Researcher: The target is a DUF3077 domain-containing protein from Pseudomonas: MTDIAFLPEEAKQRWRDLTHAMAIMGLGHLARLYGQLEGYIMALLDFGRVTAPQGKQLLKAAADLFAQCRSEYLKHKQKPRRHIAGAVGERIEQSQRRSQRVC

The starting nanobody, numbered sequentially along the chain, is: QVQLVETGGGLVQAGGSLRLSCAASGSTLSRYTVGWFRQAPGKEREFVATIFGSTILTYYADSVKGRFTISRDNGKNMVYLQMHSLKPEDTAIYYCAAWDPSKWVNPFKLQYWGQGTQVTVSS

Computed backbone of the complex, before any changes:
Amino acid sequence: MTDIAFLPEEAKQRWRDLTHAMAIMGLGHLARLYGQLEGYIMALLDFGRVTAPQGKQLLKAAADLFAQCRSEYLKHKQKPRRHIAGAVGERIEQSQRRSQRVC
Amino acid sequence: QVQLVETGGGLVQAGGSLRLSCAASGSTLSRYTVGWFRQAPGKEREFVATIFGSTILTYYADSVKGRFTISRDNGKNMVYLQMHSLKPEDTAIYYCAAWDPSKWVNPFKLQYWGQGTQVTVSS
């Protein structure tokens, strides 16, 4: 789990919102949302709101999440649909056991 | 702890409109990220729309953008999905789900789900 305690509260909220959107909105939105997150982190760096090591940590975490989400969504791209994998739709024991809600 | 109940589903002709409501009990939704998802028969559940508790940010699936609007009424502790220009392809069970972004939780898990409401769009 990425530690974001060093961020201002508003930045923590934006990070959580964007990373959550990446995890739920499907493959068709993933690259755009990742770009928004990356741009936000670059702005934090440019205006001195995080240190260089902190910015590197955030960029790596964002890239890792992108790769993870892309991998999950591609398991289902072989079916001609534009939606989050079925585990997000399973709200009962099965979805929790599978953790398929994970992108 | 938090219970979500969807209402407003029903049968409507293509081109028609419906408004779905997501009511919460046990806690306020004002700070929650709330999303709508749908599942058609024989298909996997898919994302429809989300509204974040922190801001005016909303996101929509491409298939519904321009036709559906998600909104929040904090006074009534409700989140709505206004659906216009409905198509037979929109036929599904619609679920609301909520995630508390102030808690340190895995962003891949939604915390609470409703039981769903059926929307059927006839030709």

Modeller: Every statement about binding comes from a predicted interface, so structures and outcomes alike are computed rather than measured.

Researcher: What does S54A+L57I do in the nanobody's CDR2?

Modeller: Computed binding stays about level, so the starting design remains the template. It has no reliable placement on the target to compare with, and the mutant's A54 only grazes target Q13, while I57 brushes R14 and D17.

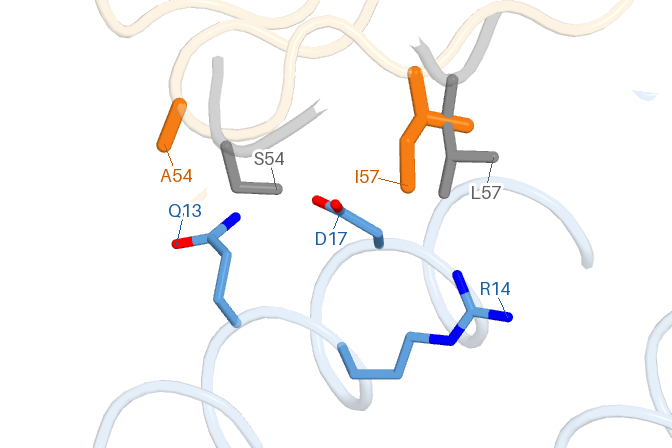
S54A+L57I near target Q13, R14 and D17, with old side chains gray, new ones orange and target residues blue. Throughout, dashed lines are the polar contacts of just the one model drawn; the discussion ignores those that don't recur across predictions.

Researcher: And Y59F+P107S, in CDR2 and CDR3?

Modeller: No real change in affinity is expected. F59 lies against a hydrophobic patch of target L18, A21, M25 and L33, while S107 finds no consistent partner. Despite that plausible packing, the pair is left behind.

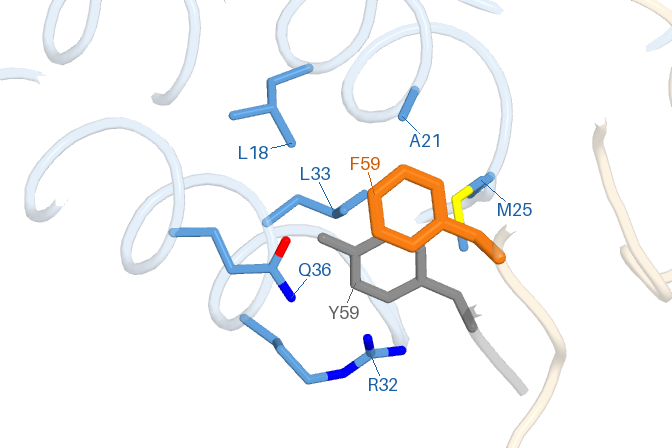
Y59F with target L18, A21, M25 and L33.

Researcher: What about L57V alone?

Modeller: Predicted binding is essentially unchanged. With the shorter side chain, the nanobody still has no dependable position on the target.

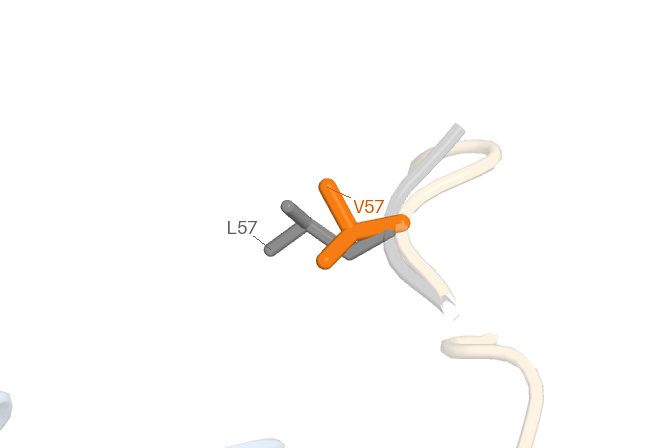
L57V, with the old binder laid onto the new pose.

Researcher: Does T55S in CDR2 matter?

Modeller: It is predicted to make little difference. Serine keeps the hydroxyl and drops a methyl group, and the docking stays uncertain.

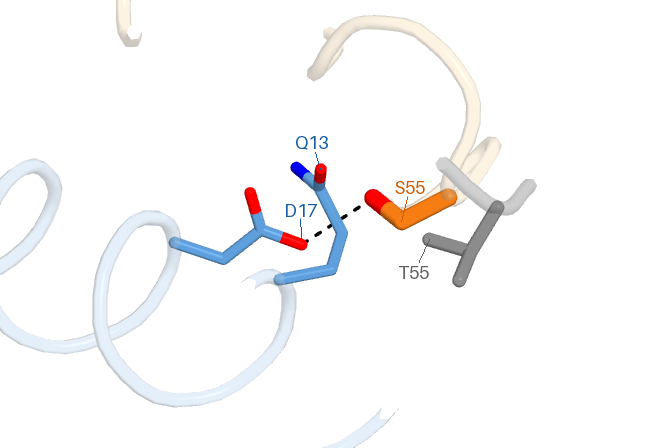
T55S with target Q13 and D17.

Researcher: What happens with N106F+F108G in CDR3?

Modeller: The pair is predicted to stabilize the complex and becomes the template. The nanobody now has a credible placement, with F106 against target L65, Q68 and C103, and G108 just reaching V102 and C103 at the target's C-terminus. The new ring may supply an anchor while glycine makes room, but their contributions can't be separated.

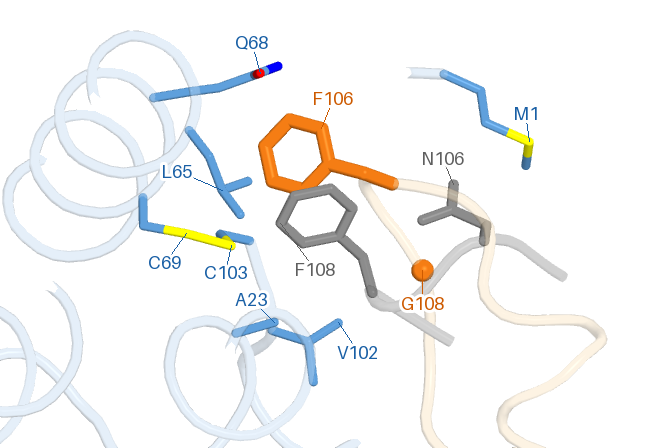
N106F+F108G with target L65, Q68, V102 and C103.

Researcher: How does S54Q fare in CDR2?

Modeller: Computed binding goes up, and Q54 joins the template. The contacts don't explain why. S54 rested against target Q13 and hydrogen-bonded to D17, whereas glutamine only skims Q13. The nanobody also moves, separating its W99 from target H20 and its L110 from target Q100.

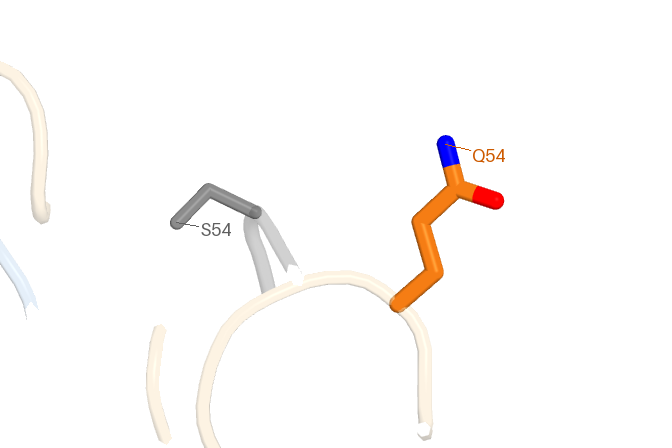
S54Q, with the old binder laid onto the new pose.

Researcher: And F52S, in the same loop?

Modeller: That is expected to reduce affinity sharply. F52 covers target D17, H20 and A21 along a helix, and with serine no convincing complex emerges. The broad ring probably provides packing that a small polar group can't, so the template keeps it.

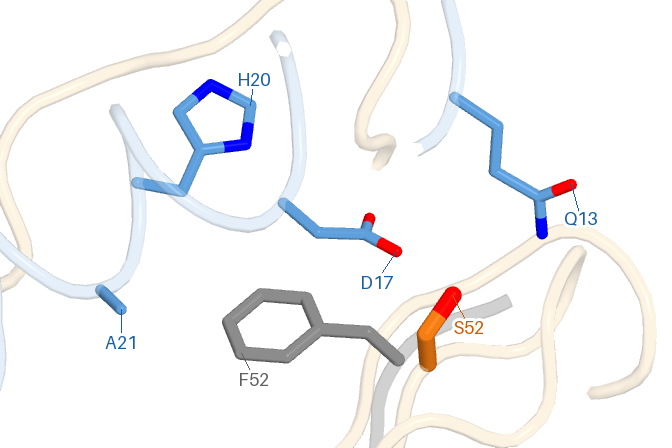
F52S laid onto the earlier pose, with target D17, H20 and A21.

Researcher: What about L57R+F106L?

Modeller: Together they are predicted to weaken binding, and neither is kept. L57 lay against target R14 and D17. Arginine forms a salt bridge with D17 but brings its positive charge close to R14. L106 contacts target Q68 in place of the ring's C69 and C103, and the repositioned nanobody's R45 hydrogen-bonds to the backbone of target R97. Repulsion, the smaller side chain at 106, or both could be responsible.

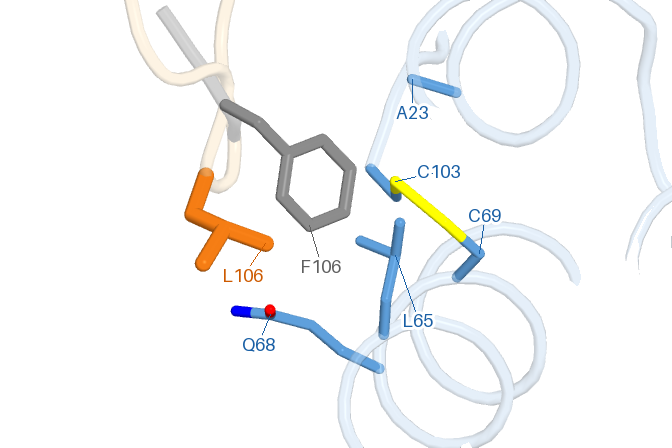
F106L with target Q68, C69 and C103.

Researcher: What does D100E+P101A do in CDR3?

Modeller: Computed binding goes down, so the template stands. Before and after, position 100 only brushes target H20, and position 101 grazes R16 and H20. Those contacts offer no explanation, but the nanobody shifts, so the original residues may help shape the loop.

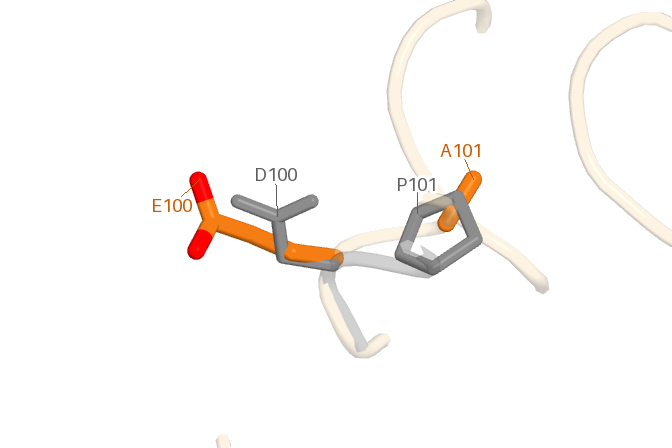
D100E+P101A, with the old binder laid onto the new pose.

Researcher: And L57S?

Modeller: This replacement is expected to enhance affinity and is carried forward. Leucine's packing against target R14 and D17 gives way to a hydrogen bond with D17. A small neutral hydroxyl plausibly suits this charged spot better than leucine, isoleucine, valine or arginine, though those were tried in other backgrounds. As the nanobody resettles, its L110 meets target Q100 and V102, and its W104 leaves target T19 and L65.

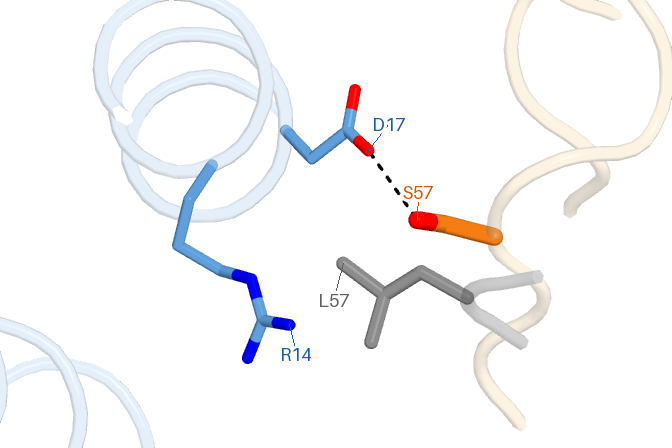
L57S with target R14 and D17.

Researcher: How about P107T in CDR3?

Modeller: It is predicted to destabilize the complex, so proline stays. P107 sits against target E72 and C103, while threonine hardly reaches C103. In the altered arrangement, binder G108 loses its backbone hydrogen bond to C103, L110 leaves target Q100, and W104 trades target V102 for T19. Proline's rigid ring may hold the loop in a useful shape.

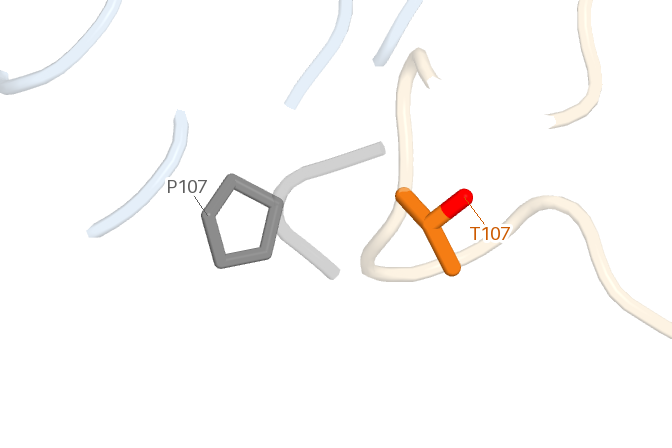
P107T, with the old binder laid onto the new pose.

Researcher: What about K109D+Q111P, further along CDR3?

Modeller: Computed binding falls steeply, and the pair is dropped. K109 grazed target V102, D109 grazes R101, and position 111 has no lasting contact either way. The nanobody reorients: its T33 and W99 meet target H20, but F106 loses target L65 and C103, and G108 loses its backbone bond to C103. The charge reversal or proline's backbone constraint might disturb the loop.

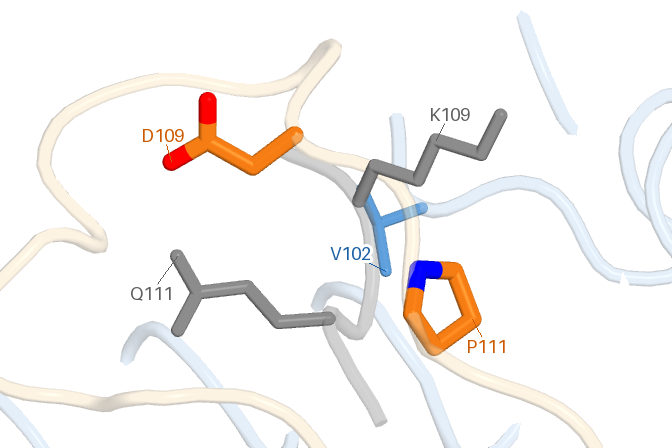
K109D+Q111P with target V102.

Researcher: And F106Y+K109D?

Modeller: A large loss of affinity is expected, with no trustworthy placement left, so the template is unchanged. F106 nestles among target T19, H20, A23, L65 and C103, its backbone hydrogen-bonded to Q68. An added hydroxyl might fit poorly there, though this mutant can't distinguish that from losing K109 at the edge of target V102.

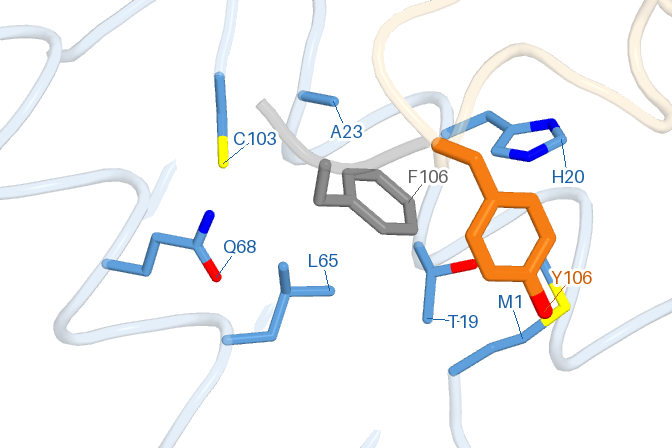
F106Y laid onto the earlier pose, with target T19, H20, A23, L65, Q68 and C103.

Researcher: What does P107T+L110F give?

Modeller: It is predicted to weaken binding greatly and is set aside. The template's P107 contacts target E72 and C103, and its L110 contacts Q100 and V102, but the mutant has no well-defined docking. P107T alone cost less on this template, suggesting that the bulkier F110 adds to the loss.

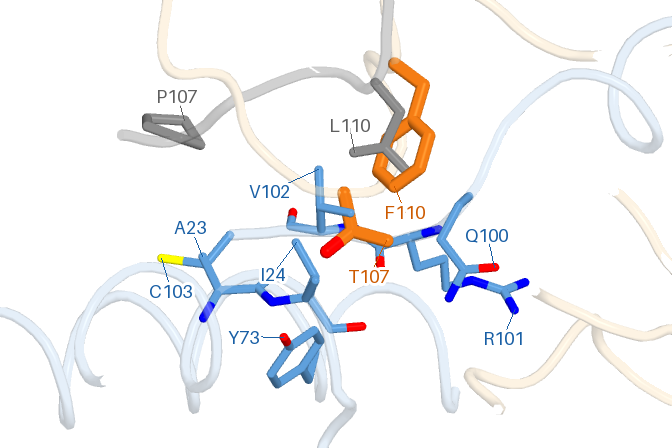
P107T+L110F laid onto the earlier pose, with target I24, Y73, Q100, V102 and C103.

Researcher: How does W104I fare in CDR3?

Modeller: It is predicted to strengthen binding and enters the template. Tryptophan spanned target H20, A23, I24 and V102, whereas isoleucine fits against H20 and L65. The smaller side chain may let the nanobody seat differently. Its framework F37 moves from target Q100 to I24, Y59 gains target D17, and F106 trades L65 for E72, although T50 loses I24.

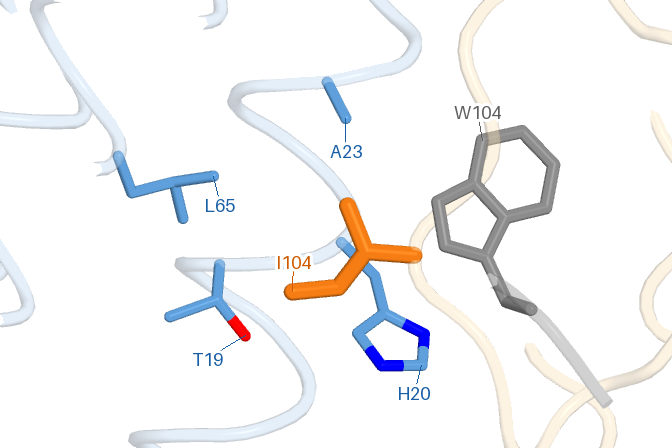
W104I with target H20, A23 and L65, the old binder laid onto the new pose.

Researcher: And K109D by itself?

Modeller: Computed binding holds about steady, so the template keeps lysine. The nanobody moves, but neither side chain consistently touches the target. That points toward Q111P and F106Y in the earlier losses, tentatively, because the template has since changed.

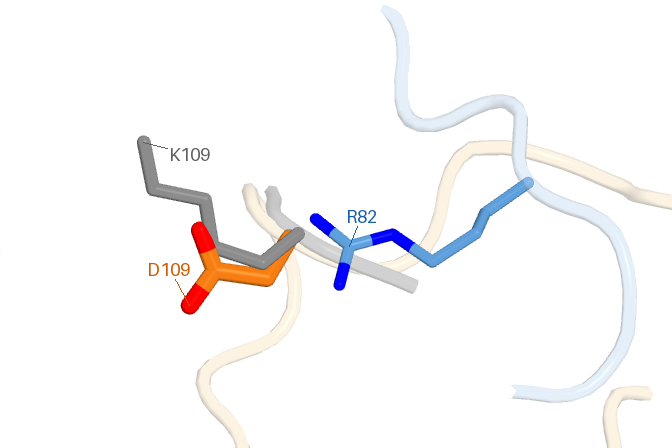
K109D with target R82, the old binder laid onto the new pose.

Researcher: Which design comes out best overall?

Modeller: The one carrying S54Q+L57S+W104I+N106F+F108G, with a confidently modelled interface and far stronger predicted binding than the start: QVQLVETGGGLVQAGGSLRLSCAASGSTLSRYTVGWFRQAPGKEREFVATIFGQTISTYYADSVKGRFTISRDNGKNMVYLQMHSLKPEDTAIYYCAAWDPSKIVFPGKLQYWGQGTQVTVSS

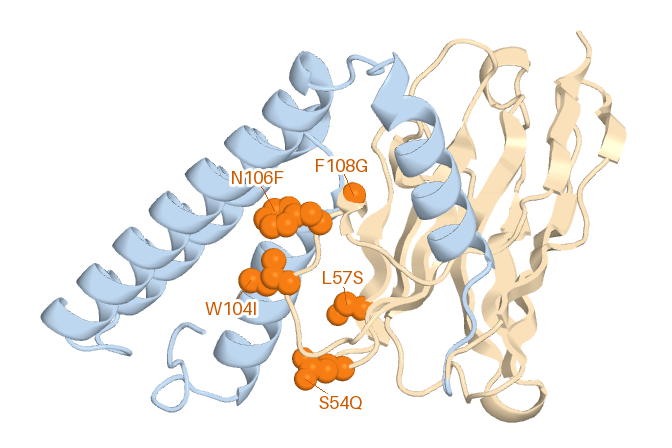
The final complex, with the target pale blue, the binder pale orange and side chains that differ from the start as orange spheres.

Researcher: So what does this target want from a binder?

Modeller: The predictions favor hydrophobic cover over its helices, with polar partners at the edges. Target I24 is surrounded by binder F37, F47, W99, P107 and L110, and target M25 meets F47 and Y59. Binder 52 appears to need a broad ring across target D17, H20 and A21. Target D17 takes hydrogen bonds from small hydroxyl side chains, T55 and S57, while framework D62 hydrogen-bonds to target H29 and forms a salt bridge with R32. Glutamine is preferred to serine at binder 54, for unclear reasons.

In CDR3, the predictions favor a compact hydrophobic residue at 104 against target H20 and L65, phenylalanine at 106 against A23, Q68, C69 and E72, and proline at 107 against I24 and Y73, with G108 retained alongside F106. They argue against serine at 52, threonine at 107, extra bulk at 110 and D100E+P101A. Arginine at 57, leucine or tyrosine at 106 and proline at 111 also look risky, though each was seen only with another replacement.